# Tuning an antibody Fv against a LysR-family regulator

Our target is a LysR-family helix-turn-helix regulatory protein from an unclassified Variovorax, possibly just one domain of it.

Target sequence: MHQMNSMDMNLLAALDALLSTGSVSAAAERMHLSAPAMSHTLARIREALGDSVLVRAGRKLIPTPRAQAMREPLRRLMADALLLM

Starting Fv, numbered sequentially along each chain: VH: DVQLQESGPSLVKPSQTLSLTCSVTGDLVDEDLWSWIRKFPGNRLEYMGYVDDEGDTTYNPSLKSRISITRDTSKNQYYLDLNSVTTEDTATYYCANGAMEYWGQGTLVTVSA VL: DIVLTQSPATLSVTPGNSVSLSCRASQSVGSYLHWYQQKSHESPRLLIKYASERASGIPSRFRGRGRGTRFRLSINSVETEDFGMYFCQQDRSDPVTFGGGTKLEIK

Backbone model:
């Protein structure tokens, strides 16, 4: 695969919100975006990672194994970014 | 491979409820947001609303309380009900996923006495 | 509501020439601006997402640019299959809104 150049801080923040909430609509609310915009963002993240990221499990969406492994590194990245502000 | 197909009546009388079905294949209706959009004569597009991954809805304020969007996960379908229609609701109605990457073919609904 | 104003309303072009379509937002939408093509008797087709990313299967002659309130869609060397309507759409804020469209027609 060639370089994946579409992952930026806004996309990573959206991914963090999606993994933390397990809901497109809840992530959208947290990010102050419309839910359709967050759905679009999830599609972009799926394309960039080549991974479904969230899948249906009963009443909730849950992270894939790859997405689950990203949660702690991503949480640390977001925390460090906030400290720089 | 996601496919969407609208179905329902092509003619509705004023004051009645316009009811449409979107049948989805290649994706699960409870794993994405699912939208209704309409195109008026003269090529104006209006986003009507969506049902989200938790089954909750958000509607365009221009439609106020006339609109209802619901889903049936067992049939992998979602629905539009638009109450108290007038001739101004004559349009081609589309279903689409939340990213509006996949669209149905559209169905023309005429509101006429 | 965020109003999207597209200009021009109609573009007449000879195949082989290039065109640029404009979309202006009444307030910033960041990069949450997408472009659709709709040919006669067809459903809308996503061309550009996030202002500048081509959707899957979209030829490289389509290019999007812009951020904030000003956006452009360029079509280099227009082909006969490119004629039809072009709409911009924002989903930064509810309600999702579309521009009024630009009709691309053969000269």
């Amino acid at each position: 695969m060639h370089q994946m150049n579409s992952m930026d801080m806004n996309l990573l923040a959206a991914l963090d919100a999606l993994l933390s909430t397990g809901s497109v609509s809840a992530a959208a609310e947290r990010m102050h975006l419309s839910a359709p915009a967050m759905s679009h963002t999830l599609a972009r993240i799926r394309e960039a990672l080549g991974d479904s990221v969230l899948v249906r499990a009963g009443r909730k969406l849950i992270p894939t194994p790859r997405a689950q492994a990203m949660r702690e590194p991503l949480r640390r990245l977001m925390a460090d970014a906030l400290l720089l502000m | 491979d996601v496919q969407l197909q609208e179905s329902g009546p092509s003619l509705v009388k004023p004051s009645q409820t316009l009811s449409l079905t979107c049948s989805v294949t290649g994706d699960l209706v409870d794993e994405d947001l699912w939208s209704w959009i309409r195109k008026f004569p003269g090529n104006r597009l209006e986003y009507m609303g969506y049902v989200d991954d938790e089954g909750d809805t958000t509607y365009n304020p221009s439609l106020k309380s006339r609109i209802s969007i619901t889903r049936d996960t067992s049939k992998n379908q979602y629905y539009l009900d638009l109450n108290s229609v007038t001739t101004e609701d004559t349009a081609t109605y589309y279903c689409a996923n939340g990213a509006m990457e996949y669209w149905g073919q559209g169905t023309l609904v005429t509101v006429s006495a | 509501d965020i109003v999207l104003t597209q200009s021009p309303a109609t573009l007449s072009v000879t195949p082989g020439n290039s065109v640029s379509l404009s979309c202006r937002a009444s307030q910033s939408v960041g990069s949450y601006l997408h472009w659709y093509q709709q040919k006669s008797h067809e459903s809308p087709r996503l061309l550009i997402k996030y202002a500048s990313e081509r959707a899957s299967g979209i030829p490289s002659r389509f290019r999007g640019r812009g951020r904030g309130t000003r956006f452009r869609l360029s079509i280099n060397s227009v082909e006969t299959e490119d004629f039809g309507m072009y709409f911009c759409q924002q989903d930064r804020s509810d309600p999702v809104t579309f521009g009024g469209g630009t009709k691309l027609e053969i000269k």

Every structure and binding outcome here is a prediction, with no experiment behind it.

## 1. Heavy-chain E31D/Y50R and light-chain Y32D

On this prediction, heavy-chain E31D/Y50R with light-chain Y32D would make binding much weaker. Heavy-chain E31 only grazes target R56, but both tyrosines rest on nonpolar residues: heavy-chain Y50 on target A35, and light-chain Y32 on target L33 and A37. The mutant cannot be placed reliably. Charges probably suit those surfaces poorly, though we cannot separate the mutations.

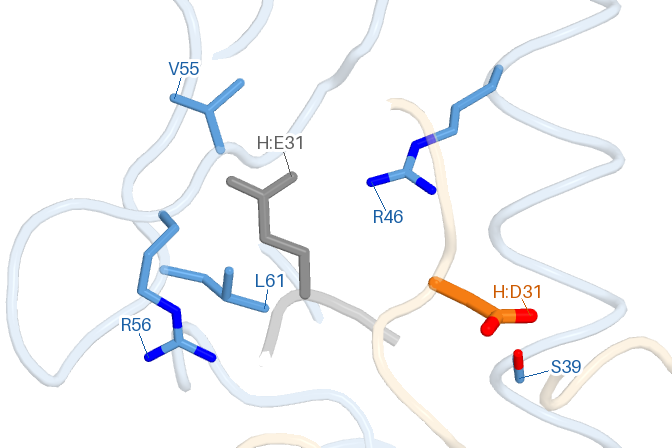
Heavy-chain E31D, overlaid on the earlier pose near target R46, R56 and L61, with the old side chain gray, the new one orange and target residues blue. Here and below, any dashes link polar atoms that lie close in one sampled model; the discussion ignores those that don't recur across predictions.

## 2. Heavy-chain G98K

Heavy-chain G98K, in CDR-H3, is predicted to weaken binding sharply. The glycine sits at the edge of target P36 and S39, and with lysine there, no dependable binding mode emerges. Perhaps a long, positive side chain is unwelcome against this arginine-rich target.

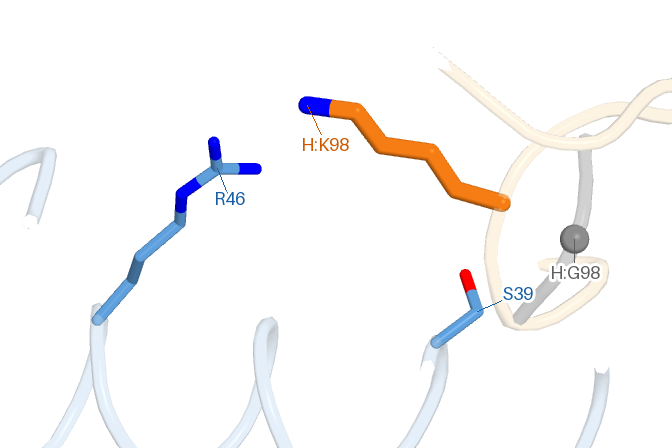
Heavy-chain G98K with target S39 and R46.

## 3. Light-chain Y50D

With light-chain Y50D, we expect affinity to increase. This CDR-L2 tyrosine lies against target H40, T41 and R44, hydrogen-bonding to T41. Aspartate trades that spread for a salt bridge with R44, while heavy-chain D53 gains hydrogen bonding to target S25. Matching the helix's positive charge plausibly outweighs the lost surface. This mutant becomes our working design.

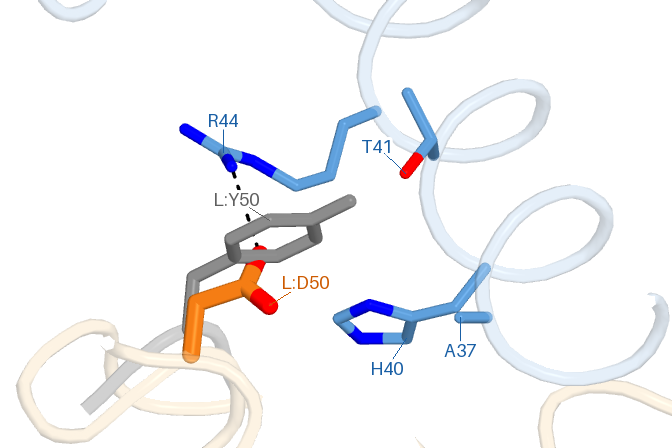
Light-chain Y50D with target H40, T41 and R44.

## 4. Heavy-chain D30S

Heavy-chain D30S leaves the predicted hold on the target about as it was. In CDR-H1, serine loses the salt bridge to target R56 but still touches that residue and keeps the backbone hydrogen bond. The charge seems dispensable, and we keep the working design.

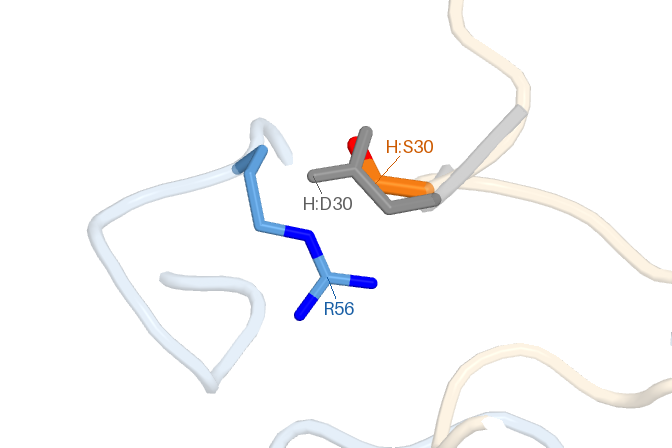
Heavy-chain D30S with target R56.

## 5. Heavy-chain E54G

With heavy-chain E54G in place, the modelled binder appears to match the working design. This CDR-H2 glutamate hydrogen-bonds to target S23, whereas glycine makes no lasting contact. Heavy-chain D53 also loses a hydrogen bond to target S25. These bonds may be worth little because water can replace them. We leave E54 alone.

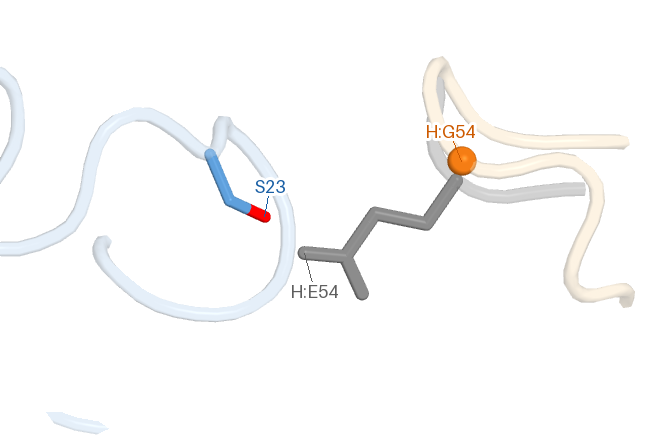
Heavy-chain E54G with target S23.

## 6. Heavy-chain D53S

Next door is heavy-chain D53S, whose computed binding is on par with the working design. Serine gives up the aspartate's hydrogen bonds to target V24 and S25, but keeps the backbone bond to R56 and the contact with L61. Light-chain D94 also regains contact with target S34. This part of CDR-H2 looks forgiving, and D53 stays.

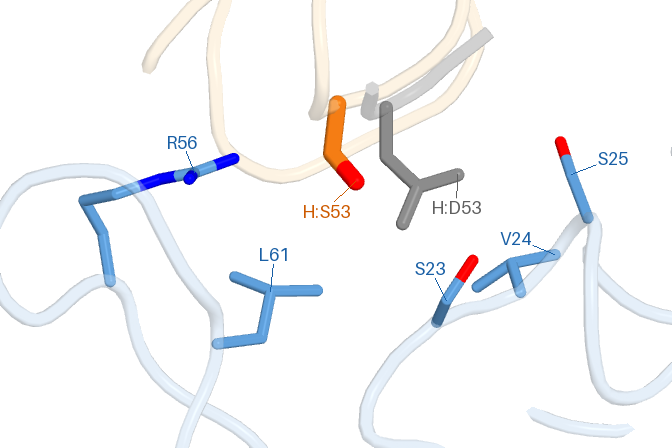
Heavy-chain D53S with target V24, S25, R56 and L61.

## 7. Heavy-chain D30W/E31Y/L33F

The prediction is that heavy-chain D30W/E31Y/L33F would make binding far weaker. In the working design, both acids engage target R56, and the leucine nestles against target V24, A35 and P36. With aromatics at these positions, the complex has no trustworthy arrangement. Crowding in CDR-H1 is a reasonable guess, but no single mutation can be blamed.

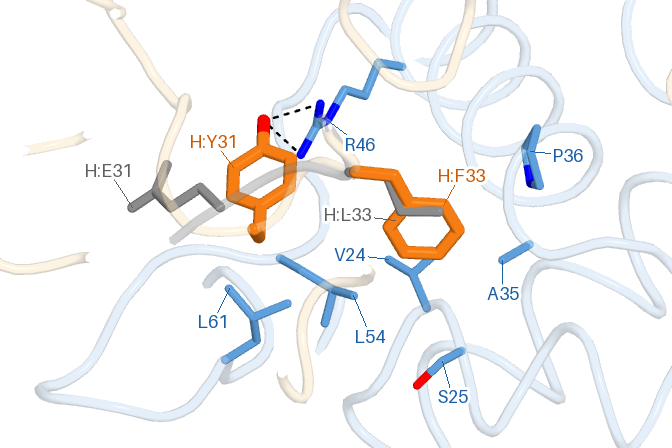
Heavy-chain L33F and E31Y with target V24, A35, P36 and L61.

## 8. Light-chain Y32F

Light-chain Y32F has essentially no effect on predicted binding. Phenylalanine covers target L33 and A37 just as tyrosine does, although heavy-chain D53 loses a hydrogen bond to target S25. The hydroxyl at this CDR-L1 position seems unnecessary. We keep the tyrosine.

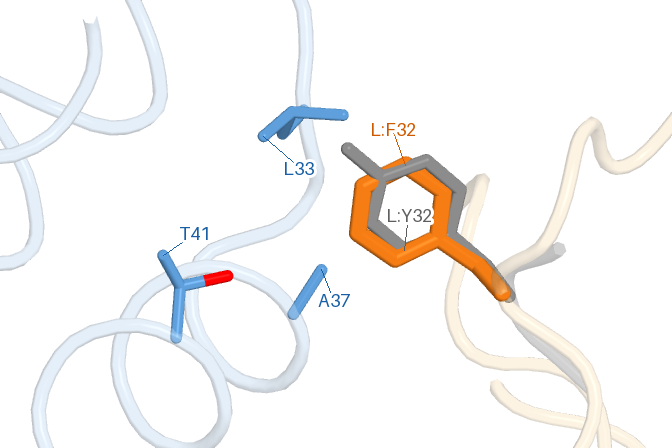
Light-chain Y32F with target L33, A37 and T41.

## 9. Light-chain Y32I

With light-chain Y32I, the expected affinity decreases. Isoleucine only brushes target L33 and A37, which both aromatic side chains cover. So being hydrophobic is apparently not enough here: the position seems to need the reach and flat face of a ring.

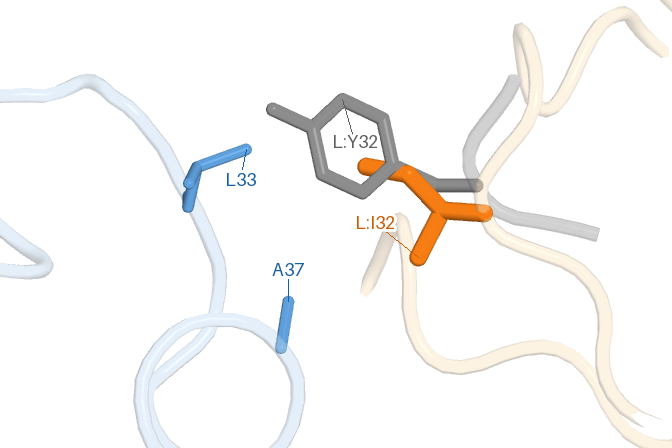
Light-chain Y32I with target L33 and A37.

## 10. Heavy-chain G98Y and light-chain D91F/D94E

Heavy-chain G98Y with light-chain D91F/D94E leaves the modelled grip roughly unchanged. Heavy-chain Y98 now settles against target P36 and S39, so bulk alone probably doesn't explain the lysine result. Light-chain F91 adds contact with target H40, and light-chain E94 hydrogen-bonds to the backbone of target A35.

Meanwhile, the salt bridge to target R56 passes from heavy-chain D30 to D53, and heavy-chain E31 loses its hydrogen bond there. Gains and losses may cancel, and we carry nothing forward.

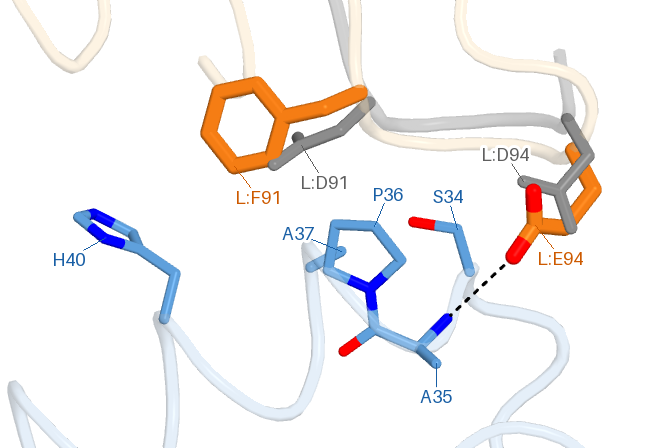
Light-chain D91F/D94E with target S34, A35, P36 and H40.

## 11. Light-chain R92E

Carrying light-chain R92E, the binder is predicted to match the working design. This CDR-L3 arginine hydrogen-bonds to the backbone of target H32 and leans on target L33; glutamate only skims the loop. Across the interface, heavy-chain D30 shifts from target R56 toward R46 and V55, and heavy-chain V29 picks up R56. That rearrangement may compensate. R92 stays.

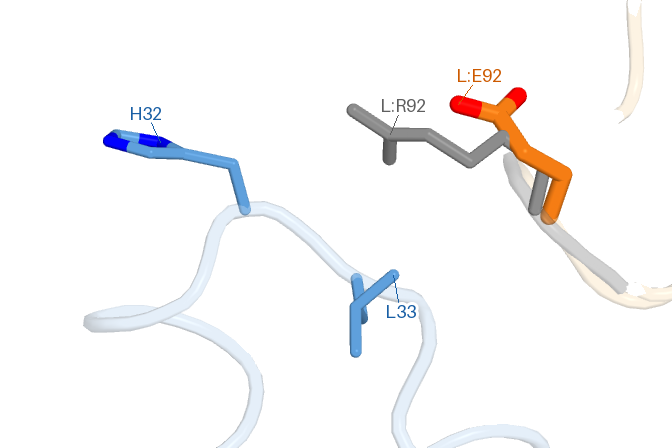
Light-chain R92E with target H32 and L33.

## 12. Heavy-chain D30N/Y50H/G98Y

Now consider heavy-chain D30N/Y50H/G98Y, whose predicted binding is far weaker than that of the working design. No reliable complex emerges for us to inspect. We have seen D30 lose its charge harmlessly, and G98Y tolerated in other company. Suspicion therefore falls on Y50H, which puts a smaller, more polar ring where tyrosine covers target A35 and P36, but that is an inference.

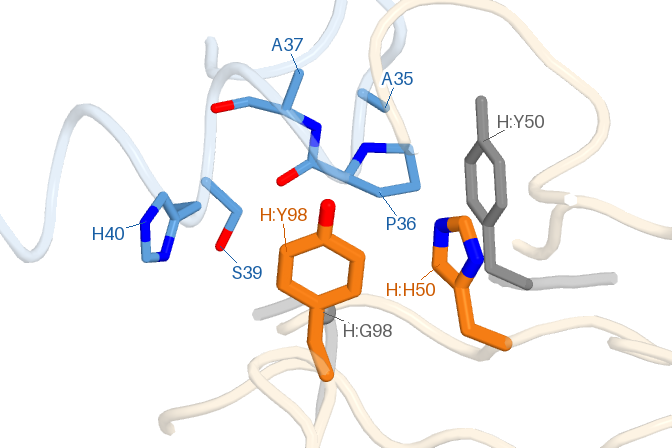
Heavy-chain G98Y and Y50H with target A35, P36 and S39.

## 13. Light-chain D50Y/D91F/R92Q

By this calculation, light-chain D50Y/D91F/R92Q would make binding weaker. The restored tyrosine regains hydrogen bonding to target T41 but forfeits the R44 salt bridge. Light-chain F91 reaches target H40, while light-chain Q92 lets go of target H32 and L33. Undoing the helpful Y50D is a likely contributor, though this mutant doesn't isolate it.

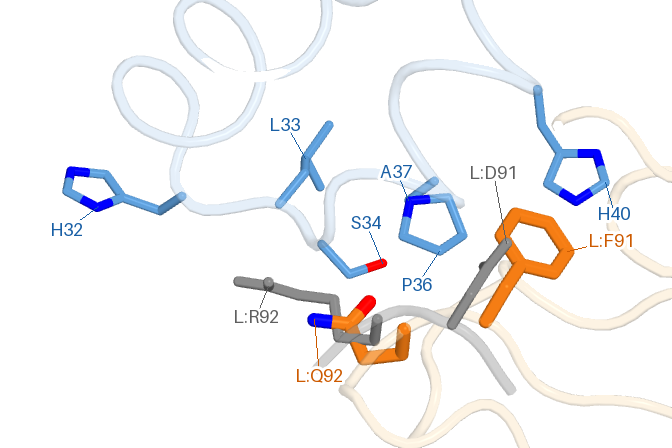
Light-chain D91F/R92Q with target H32, L33, S34 and H40.

## 14. Light-chain H34S

Light-chain H34S makes no real difference to computed binding. The CDR-L1 histidine touches target H40, and the shorter serine has no persistent partner. That particular contact seems to contribute little, and the working design stands.

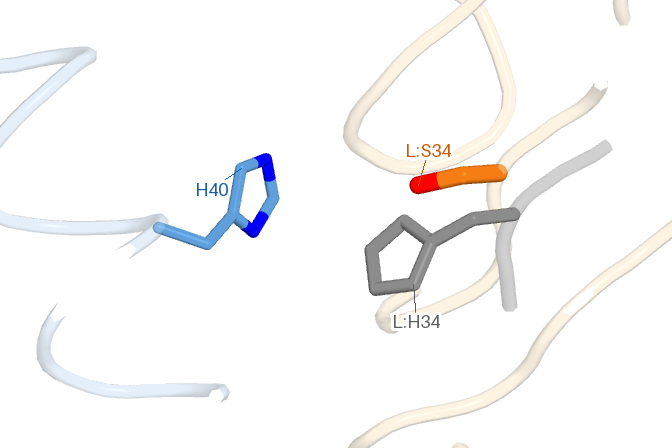
Light-chain H34S with target H40.

## 15. Light-chain D91F

With light-chain D91F alone, affinity is expected to increase. Both residues hydrogen-bond through their backbone to target S34 and touch A37, but the ring contacts H40 where the aspartate contacted P36. Light-chain E53 loses its salt bridge to target R44.

Replacing a charge with a ring against this largely nonpolar patch plausibly explains the gain, which companion mutations may have masked earlier. This becomes the working design.

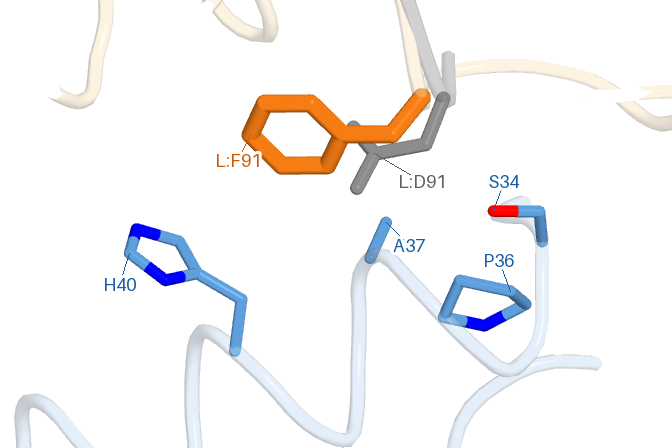
Light-chain D91F with target S34, P36, A37 and H40.

## 16. Heavy-chain D30G/E31L/D52Y

Heavy-chain D30G/E31L/D52Y loosens the predicted hold relative to the working design. The first two positions leave target R56 and drift toward R46. Heavy-chain Y52 touches target S25 and A35 but lacks the aspartate's hydrogen bond to S25, and neighboring residues lose contact with target V24 and L61. This whole flank seems to slip, though we cannot say which mutation drives it.

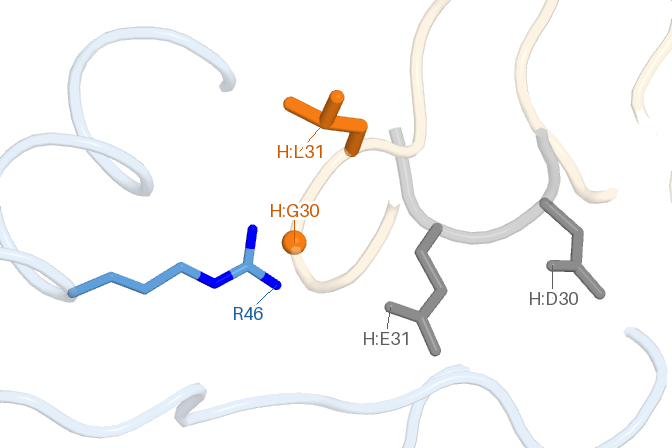
Heavy-chain E31L and D30G near target R46, with the old binder overlaid on the new pose.

## 17. Heavy-chain Y50Q and light-chain Y32N/S93N

With heavy-chain Y50Q and light-chain Y32N/S93N, the modelled binder falls far short of the working design. Heavy-chain Q50 keeps target P36 but loses A35, and light-chain N32 abandons target L33 and A37. Light-chain position 93 remains marginal, while light-chain R92 loses its bond to target H32. As in our first mutant, both tyrosines give way to polar residues, and the lost nonpolar cover is the likeliest cause.

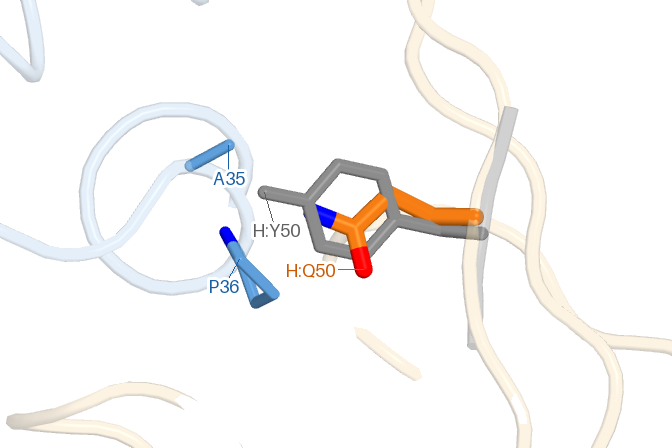
Heavy-chain Y50Q with target A35 and P36.

## 18. Heavy-chain A99L and light-chain Y32F/L33F

Here we assess heavy-chain A99L with light-chain Y32F/L33F, and predicted binding is stronger than that of the working design. Heavy-chain L99 meets target H40, as alanine did. Light-chain F32 still covers target L33 and A37, and light-chain position 33 stays out of contact.

Elsewhere, light-chain R92 and D94 engage target S34 and heavy-chain E54 bonds to target S25, while heavy-chain E31 loses some contacts. Y32F alone was neutral earlier, so a larger side chain at H40 or a subtly reshaped CDR-L1 may help, but the contacts don't settle it. We keep all three mutations.

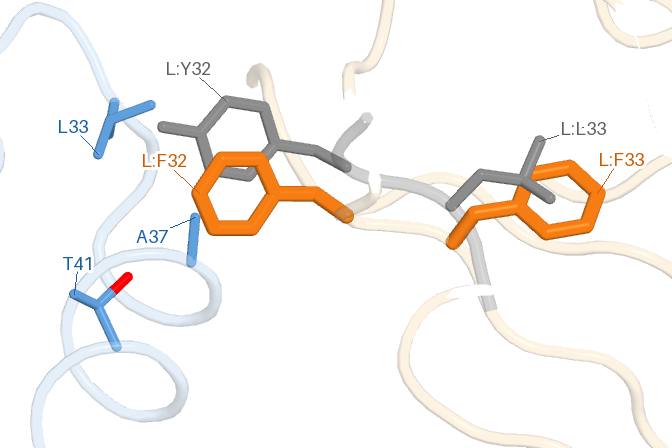
Light-chain Y32F/L33F with target L33, A37 and T41.

## What the predictions favor

That mutant is our best design overall, predicted to bind far better than the start, with a confidently modelled interface. It carries heavy-chain A99L and light-chain Y32F/L33F/Y50D/D91F.

Final sequence: VH: DVQLQESGPSLVKPSQTLSLTCSVTGDLVDEDLWSWIRKFPGNRLEYMGYVDDEGDTTYNPSLKSRISITRDTSKNQYYLDLNSVTTEDTATYYCANGLMEYWGQGTLVTVSA VL: DIVLTQSPATLSVTPGNSVSLSCRASQSVGSFFHWYQQKSHESPRLLIKDASERASGIPSRFRGRGRGTRFRLSINSVETEDFGMYFCQQFRSDPVTFGGGTKLEIK

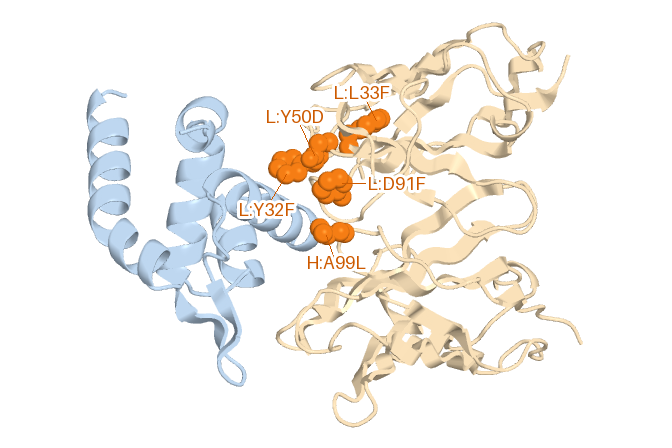
The final complex, with the target pale blue, the binder pale orange and side chains that differ from the start as orange spheres.

The predictions favor nonpolar cover for the target's stretch from L33 to H40. That means an aromatic ring at light-chain 32 over target L33 and A37, and phenylalanine at light-chain 91 over target P36, A37 and H40. Heavy-chain L33 and Y50 cover target A35 and P36, and heavy-chain L99 meets H40, although we never change these positions singly.

They also favor aspartate at light-chain 50, facing the target's basic helix. Its partner is target R44 at first and H40 in the final model, so the exact pairing is uncertain. Polar contacts with target S23, S25 and R56 look individually negotiable, as do the side chains of light-chain H34 and R92.

What should we avoid? The predictions discourage lysine at heavy-chain 98 and isoleucine at light-chain 32. From combined mutants, they also warn against polar replacements for the aromatics at heavy-chain 50 and light-chain 32, and against stripping both CDR-H1 acids that face target R56 while adding bulk nearby.